The surface covered by this nanobody consisted of a β-strand, parts of two helices and nearby loops on a CbiX/SirB N-terminal domain-containing protein from a Leptospiraceae bacterium. All structures and binding effects here were predicted, not measured, and may be mistaken.

Target sequence: MRSNRGFILLDHGSRRAEANAVVEAVAGEIQNRRPDLSVAWAHLEICPPDLRSVVANMAEDGKREIIVHPFMLAPGKHAARDIPGLVATLESEYPQISFRVTAPIGAHPDLATIVLDRAKV

Starting nanobody: EVQLVESGGGLVQPGGSLRLSCAASGFTISNYIMAWFRQAPGKEREFVAESRLGRPPRYGASVVGRFTMSRDDSKNTVYLQMNSLRAEDTAVYYCAANDLKRGYFSYNYWGQGTLVTVSS

Predicted complex (target, then binder):
Amino acid sequence: MRSNRGFILLDHGSRRAEANAVVEAVAGEIQNRRPDLSVAWAHLEICPPDLRSVVANMAEDGKREIIVHPFMLAPGKHAARDIPGLVATLESEYPQISFRVTAPIGAHPDLATIVLDRAKV
Amino acid sequence: EVQLVESGGGLVQPGGSLRLSCAASGFTISNYIMAWFRQAPGKEREFVAESRLGRPPRYGASVVGRFTMSRDDSKNTVYLQMNSLRAEDTAVYYCAANDLKRGYFSYNYWGQGTLVTVSS
Repeated sequence: MRSNRGFILLDHGSRRAEANAVVEAVAGEIQNRRPDLSVAWAHLEICPPDLRSVVANMAEDGKREIIVHPFMLAPGKHAARDIPGLVATLESEYPQISFRVTAPIGAHPDLATIVLDRAKV
Repeated sequence: EVQLVESGGGLVQPGGSLRLSCAASGFTISNYIMAWFRQAPGKEREFVAESRLGRPPRYGASVVGRFTMSRDDSKNTVYLQMNSLRAEDTAVYYCAANDLKRGYFSYNYWGQGTLVTVSS
């Protein structure tokens, strides 16, 4: 089975390695639940890898579809505008690839379950 | 050519044990995340275990404590020791390989599978 769909978790990026490790760990969990996808993480700024470099690698490997997920609870006004704009630029650079930007994590109802689990209540 | 060949499947009673093997050729397993997945009839493929050189193995919640994954790099082979087997473990078991060097996770290589049937 060869994966032709890329799935990229995109966060802001951080100078703190511990913060950046979270998105990588979640990408690994997604990969194991969806072995049919090629799963990556990327950062908008601050540290590598950036979205452009991950997309370039996936394009080189023949991906035809890339899904971008903003890995954020509450993206600010800046990220809400900049992510679709960045993806639109990539769409023009890689016309052979279909891009989608999903909703961010936001106030997804499963978050309450996660919070209660962490609180052990 | 890249190949992953699973073996060791069969019929076993509940509570029994089996040991699966996956022999790799065409690449060296030390540079890869090696994994076991399984697929029961009518269900989606489920993660079972992974082994990455230099890290402890990781397991799916349904098998943790009962299955043990190991690797023998000199034989280019990974193993899955399955203990305390249950009817729910009945599935085709697949070996898979994930290349660490591409900057993203992708299982590009898969074996043909070996059938494990747990039945009284």

Residues are numbered sequentially along each chain, not by an antibody scheme. The binder's CDR3 lay along target strand residues Ser38 to Trp41, reaching Ala27 to Asn32 on one helix and Asn57 to Asp61 on the other. CDR2 met the first helix, while the binder's framework residues Phe37, Phe47 and Trp110 covered the patch around target Asn32 and Pro35. Each variant was made from the running best, initially this starting design, and compared with it.

## Variant 1: positions 50 and 102

Predicted binding after p.Glu50Trp and p.Arg102Gly was much weaker. In CDR2, Glu50 had hydrogen-bonded to target Asn32; in CDR3, Arg102 had formed salt bridges with target Glu60 and Asp61. The variant could not be placed reliably on the target. Added bulk at 50 or lost charge at 102 could each have been responsible.

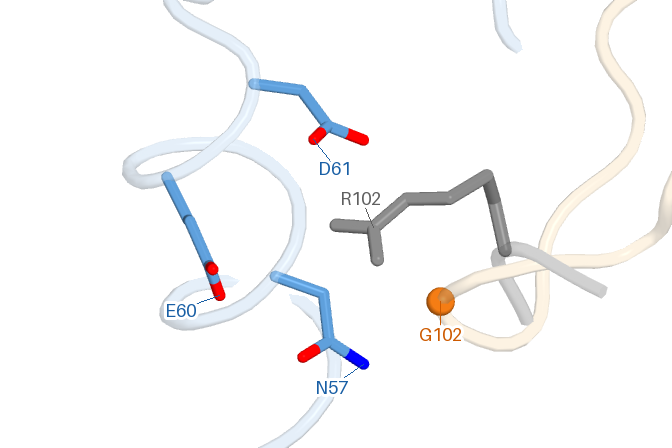
The p.Arg102Gly swap near Asn57, Glu60 and Asp61, with the old side chain gray, the new one orange and target residues blue. Here and below, any dashes link polar atoms that lie close in one sampled model; the text follows the consensus of the predictions, so the two can differ.

## Variant 2: position 107

With p.Tyr107Asp, modelled binding went down sharply. The CDR3 tyrosine had rested against target Gln31 and Pro35 and hydrogen-bonded to Asn32. No dependable binding arrangement emerged with aspartate, probably because a short, charged side chain cannot replace a ring lying against proline.

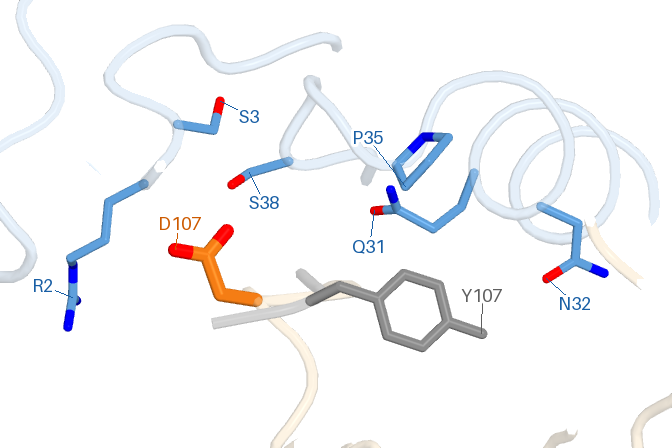
The p.Tyr107Asp swap with target Gln31, Asn32 and Pro35.

## Variant 3: positions 53 and 105

For p.Leu53Pro with p.Phe105Tyr, computed binding to the target was about steady. Neither residue at CDR2 position 53 made a lasting contact. In CDR3, Tyr105 lay against target Ala27, Gly28, Gln31 and Trp41, as phenylalanine had, and kept the backbone hydrogen bond to Val39. The extra hydroxyl apparently fitted but found no partner. The starting design remained the running best.

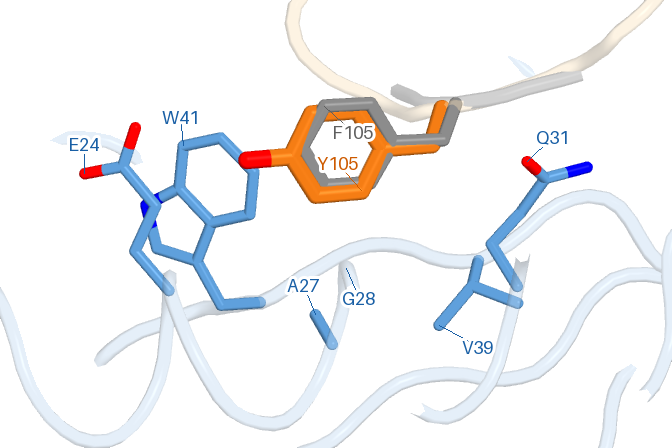
The p.Phe105Tyr swap among target Ala27, Gly28, Gln31, Val39 and Trp41.

## Variant 4: position 104

Given p.Tyr104Leu, the variant was expected to fall far short of the running best in binding. Tyr104 in CDR3 had spanned target Ser38, Ala40, Asn57, Met58 and Lys63, with hydrogen bonds to Asp61 and Lys63. Leucine left the complex unresolved, suggesting that hydrophobicity alone could not replace the flat ring and its polar tip.

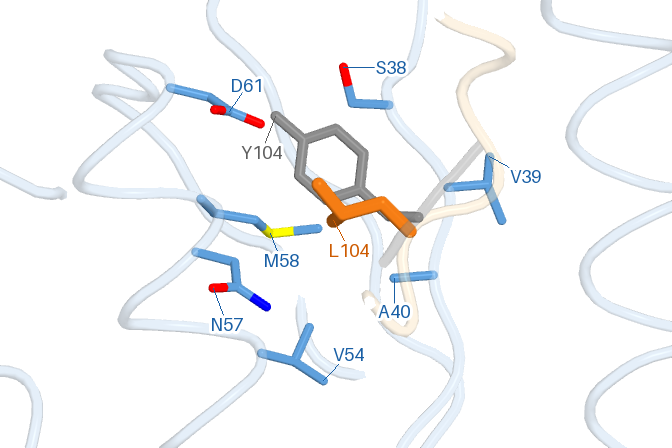
The p.Tyr104Leu swap near target Ser38, Ala40, Asn57, Met58 and Asp61.

## Variant 5: position 102

The sequence containing p.Arg102Asn was predicted to bind more loosely. Asparagine touched target Asn57, bonded to it through the backbone and hydrogen-bonded to Asp61, but the salt bridges to Glu60 and Asp61 were gone. Neighboring binder residues also lost some packing. Neutral hydrogen bonds seemed a poor substitute for positive charge beside this acidic pair.

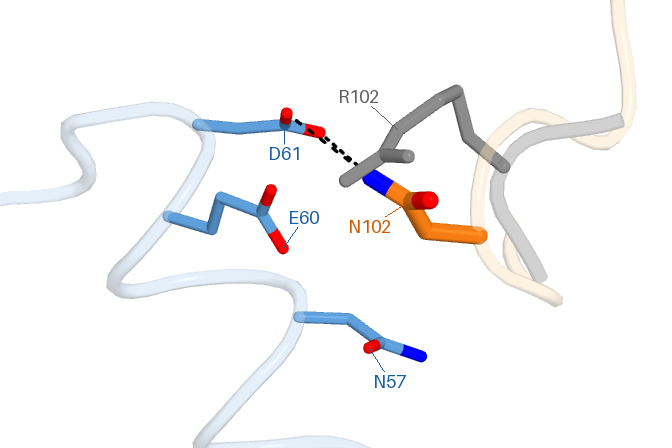
The p.Arg102Asn swap beside target Asn57, Glu60 and Asp61.

## Variant 6: position 106

Binding after p.Ser106Leu was computed to be far weaker. This CDR3 serine had sat against target Ser38 and hydrogen-bonded to it. With leucine, the binder's position became uncertain. The larger side chain, which has no hydroxyl to offer, may have crowded the loop away from the strand.

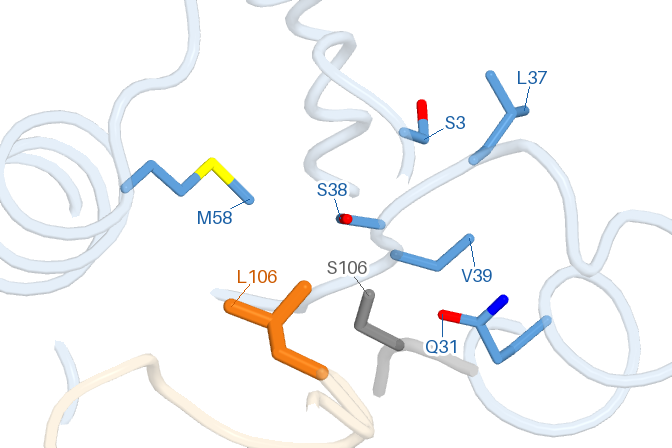
The p.Ser106Leu swap near target Gln31, Leu37, Ser38 and Val39.

## Variant 7: position 50

With p.Glu50Tyr, predicted binding went down. Tyrosine gave up the hydrogen bond to target Asn32 and leaned on Gly28 instead, and the binder shifted. Its Arg52 and Arg55 gained contacts with target Glu24 and Ala21, respectively, but its Phe37 left Asn32 and Pro35. The ring probably did not fit the original arrangement.

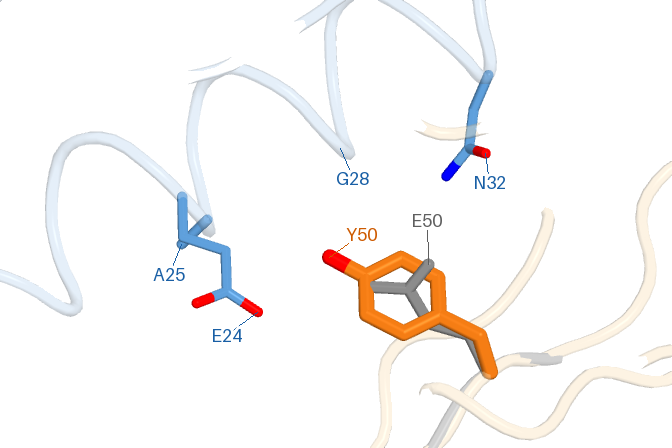
The p.Glu50Tyr swap near target Gly28 and Asn32, with the old binder overlaid on the new pose.

## Variant 8: positions 98 and 103

For p.Asn98Glu with p.Gly103Ser, modelled binding was much lower. These CDR3 residues had only grazed the target, Asn98 at Gln31 and Gly103 at Ala40. Such light contacts did not explain why the variant lacked a credible placement. The loop may have needed glycine's flexibility or been disturbed by the new charge.

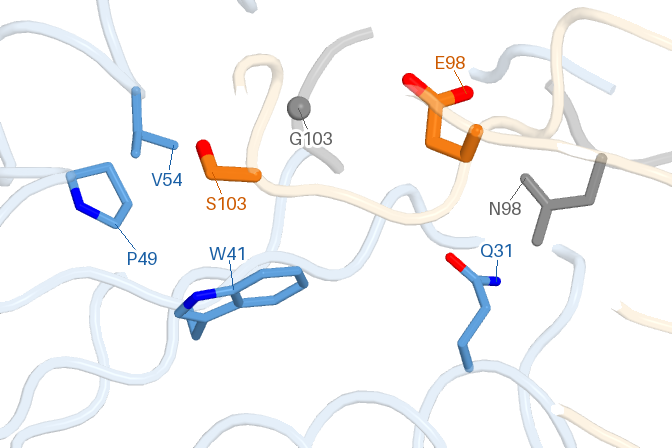
The p.Gly103Ser and p.Asn98Glu swaps with target Gln31, Trp41, Pro49 and Val54.

## Variant 9: position 105

Given p.Phe105Leu, the variant was expected to roughly equal the running best in binding. Leucine kept target Gln31, Trp41 and the backbone bond to Val39, but no longer reached Ala27 or Gly28. Binder Asn98 gained a hydrogen bond to Gln31, perhaps compensating. An aromatic ring thus appeared dispensable here, though the swap was not kept.

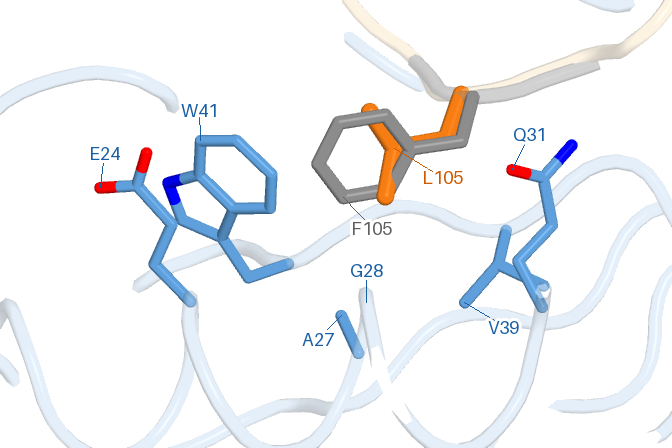
The p.Phe105Leu swap among target Ala27, Gly28, Gln31, Val39 and Trp41.

## Variant 10: position 104

The sequence containing p.Tyr104Asn bound far more loosely in the prediction, and no clear complex emerged. Asparagine can form hydrogen bonds, but was presumably too short to cover target Ala40 and Met58 and reach Asp61 as tyrosine had. Polarity alone served no better than hydrophobicity alone.

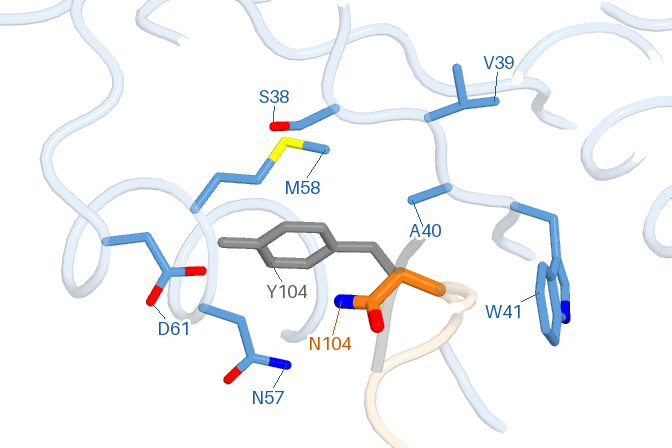
The p.Tyr104Asn swap near target Ser38, Ala40, Met58 and Asp61.

## Variant 11: positions 104 and 108

Expected binding after p.Tyr104Ala and p.Asn108Trp was much weaker. Alanine removed the ring between the target's strand and helix, while tryptophan replaced a CDR3 residue that had merely brushed target Met1. The binder could not be positioned with confidence. Given the earlier swaps at 104, losing tyrosine was a sufficient explanation, leaving the effect of Trp108 unknown.

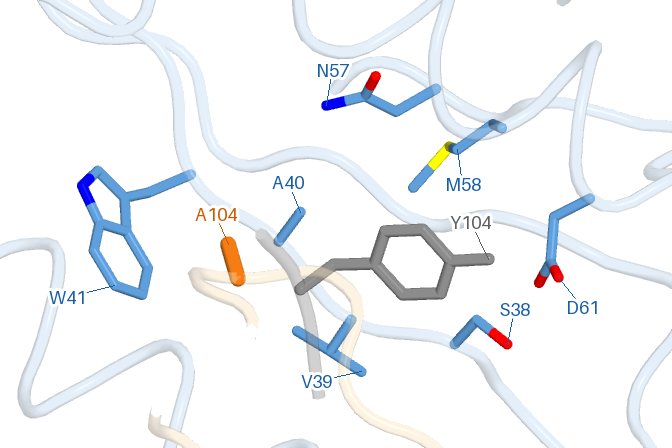
The p.Tyr104Ala swap near target Ser38, Ala40, Asn57, Met58 and Asp61.

## Variant 12: position 58

With p.Arg58Lys, computed binding went up, and this variant became the running best. Lysine in CDR2 preserved arginine's salt bridge to target Glu29. Farther away, binder Arg102 settled against target Asn57 and gained a backbone hydrogen bond to it. That bond had also appeared in variants that did not improve, so the contacts did not fully explain the gain.

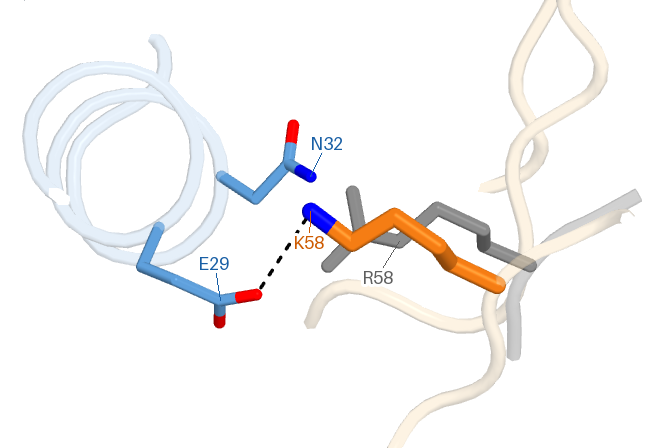
The p.Arg58Lys swap beside target Glu29 and Asn32.

## Variant 13: positions 50 and 102

For p.Glu50His with p.Arg102Asn, predicted binding was far lower. Histidine only skimmed target Asn32, losing glutamate's hydrogen bond, and binder Tyr107 lost its bond to Asn32 too. Asn102 kept a backbone bond to target Asn57 but could not form the salt bridges to Glu60 and Asp61. Asparagine alone had cost less in variant 5, hinting that histidine added to the damage.

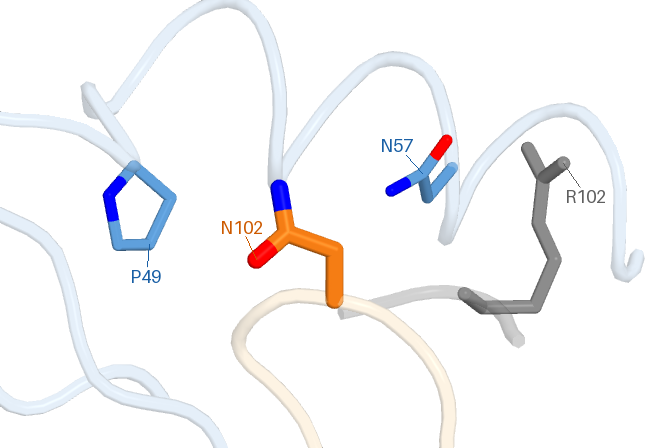
The p.Arg102Asn swap near target Pro49 and Asn57, with the old binder overlaid on the new pose.

## Variant 14: positions 50 and 105

Given p.Glu50Gln and p.Phe105Met, the variant was expected to surpass the running best in binding, and both swaps were carried forward alongside Lys58. Glutamine kept the hydrogen bond to target Asn32 while shedding a negative charge near an acidic helix. Flexible methionine retained phenylalanine's contacts and added packing against Val39.

Elsewhere, binder Arg55 gained a salt bridge to Glu24, Ser106 a backbone bond to Gln31, and Tyr104 closer contact with Asp61, although Arg102 lost its packing against Asn57. Neither swap was tested alone, so the credit belonged to the pair.

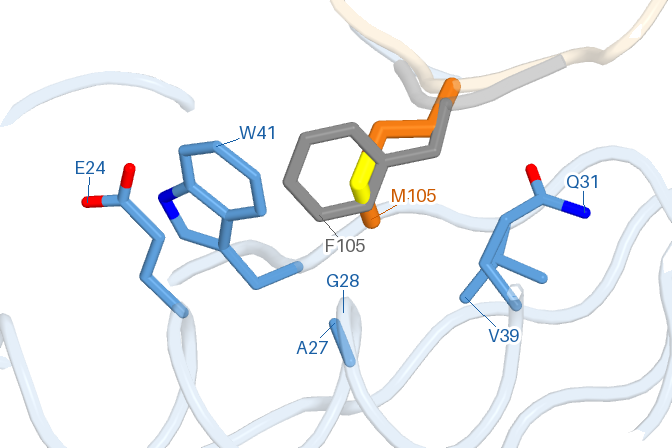
The p.Phe105Met swap among target Ala27, Gly28, Gln31, Val39 and Trp41.

## Variant 15: position 107

The sequence containing p.Tyr107Asp, now on the updated running best, was predicted to bind much more loosely. As in variant 2, no trustworthy arrangement remained once the tyrosine at target Gln31, Asn32 and Pro35 was gone. The gains elsewhere evidently could not make up for it.

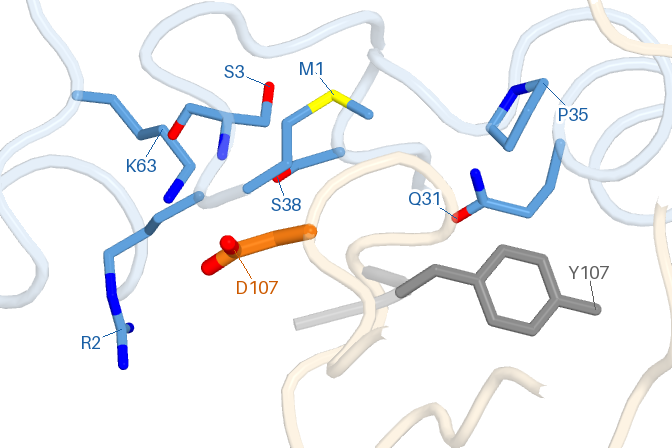
The p.Tyr107Asp swap near target Gln31 and Pro35, with the variant overlaid on the earlier design's pose.

## Variant 16: position 52

Modelled binding after p.Arg52Trp was weaker. Both side chains at this CDR2 position made only glancing contact with target Glu24, so the contacts offered no clear cause. Arginine may have supplied longer-range attraction to the acidic helix.

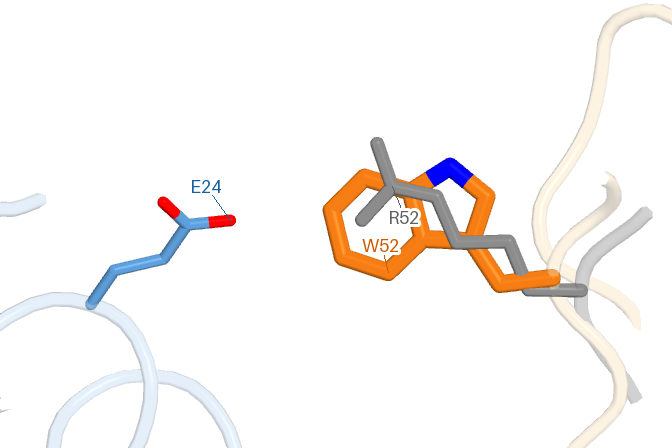
The p.Arg52Trp swap near target Glu24.

## Variant 17: positions 103 and 105

With p.Gly103Pro and p.Met105Ile, expected binding dropped steeply. Proline pressed against target Asn57, which glycine had scarcely reached. Isoleucine kept Gln31 and the Val39 backbone bond but lost packing against Ala27, Gly28, Val39 and Trp41. Binder Tyr104 also drew back from Asp61 and Lys63. A stiffened loop, isoleucine's branching close to the backbone, or both could have spoiled the fit.

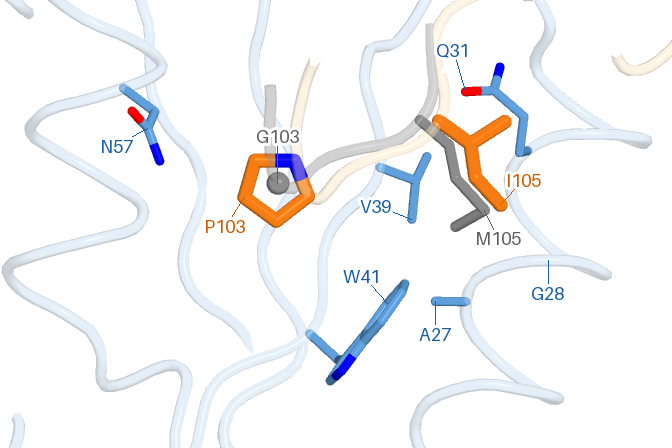
The p.Met105Ile and p.Gly103Pro swaps with target Ala27, Gly28, Gln31, Val39, Trp41 and Asn57.

## Variant 18: positions 58 and 104

For p.Lys58Arg with p.Tyr104Trp, computed binding was much lower, and the binder had no well-defined position. Arg58 had bridged to target Glu29 in the starting design, so its return seemed unlikely to explain so large a loss. Tryptophan was the likelier cause, being bulkier than tyrosine and lacking a hydroxyl for target Asp61.

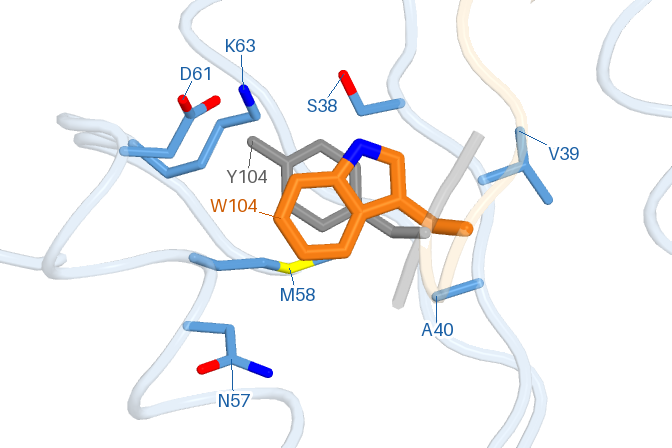
The p.Tyr104Trp swap near target Ser38, Ala40, Asn57, Met58, Asp61 and Lys63.

## The resulting design

The overall best was variant 14, carrying p.Glu50Gln, p.Arg58Lys and p.Phe105Met. It was predicted to bind far better than the starting design, with moderate confidence in its modelled interface.

Final nanobody: EVQLVESGGGLVQPGGSLRLSCAASGFTISNYIMAWFRQAPGKEREFVAQSRLGRPPKYGASVVGRFTMSRDDSKNTVYLQMNSLRAEDTAVYYCAANDLKRGYMSYNYWGQGTLVTVSS

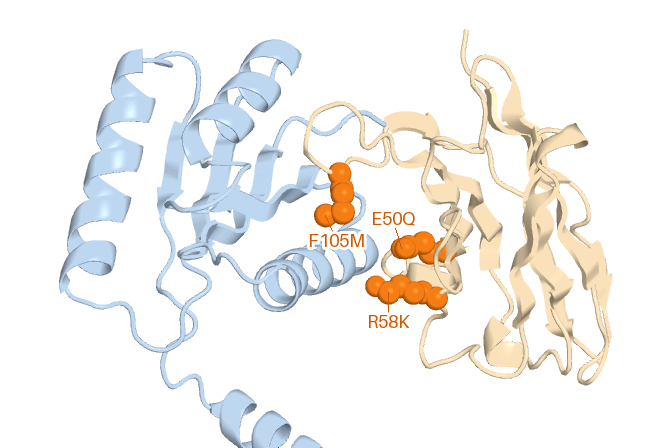
The whole final complex, with the target pale blue, the binder pale orange and side chains that differ from the start as orange spheres.

## What the target wanted

The predictions favored a CDR3 with tyrosine at 104, spanning the target's strand and helix and bonding to Asp61, a small polar serine at 106 against Ser38, and tyrosine at 107 over Gln31, Asn32 and Pro35. Position 105 was more tolerant: phenylalanine, tyrosine, leucine and methionine all lay against target Trp41 while bonding to the Val39 backbone. The best design combined methionine there with glutamine at 50, a slender hydrogen-bond partner for target Asn32.

Around this core, the predictions favored positive charge facing the target's acidic residues: Arg102 at Glu60 and Asp61, lysine over arginine at 58 for Glu29, and Arg52 near Glu24. The Arg55 salt bridge and the aromatic framework residues around Asn32 and Pro35 completed the interface, though they were never varied.

The changes to avoid, on these predictions, were replacing either tyrosine, removing the charge at 102, putting a ring at 50 or 52, and adding bulk at 106. Replacing Gly103 or placing isoleucine at 105 also looked risky, although each was tried only alongside another swap.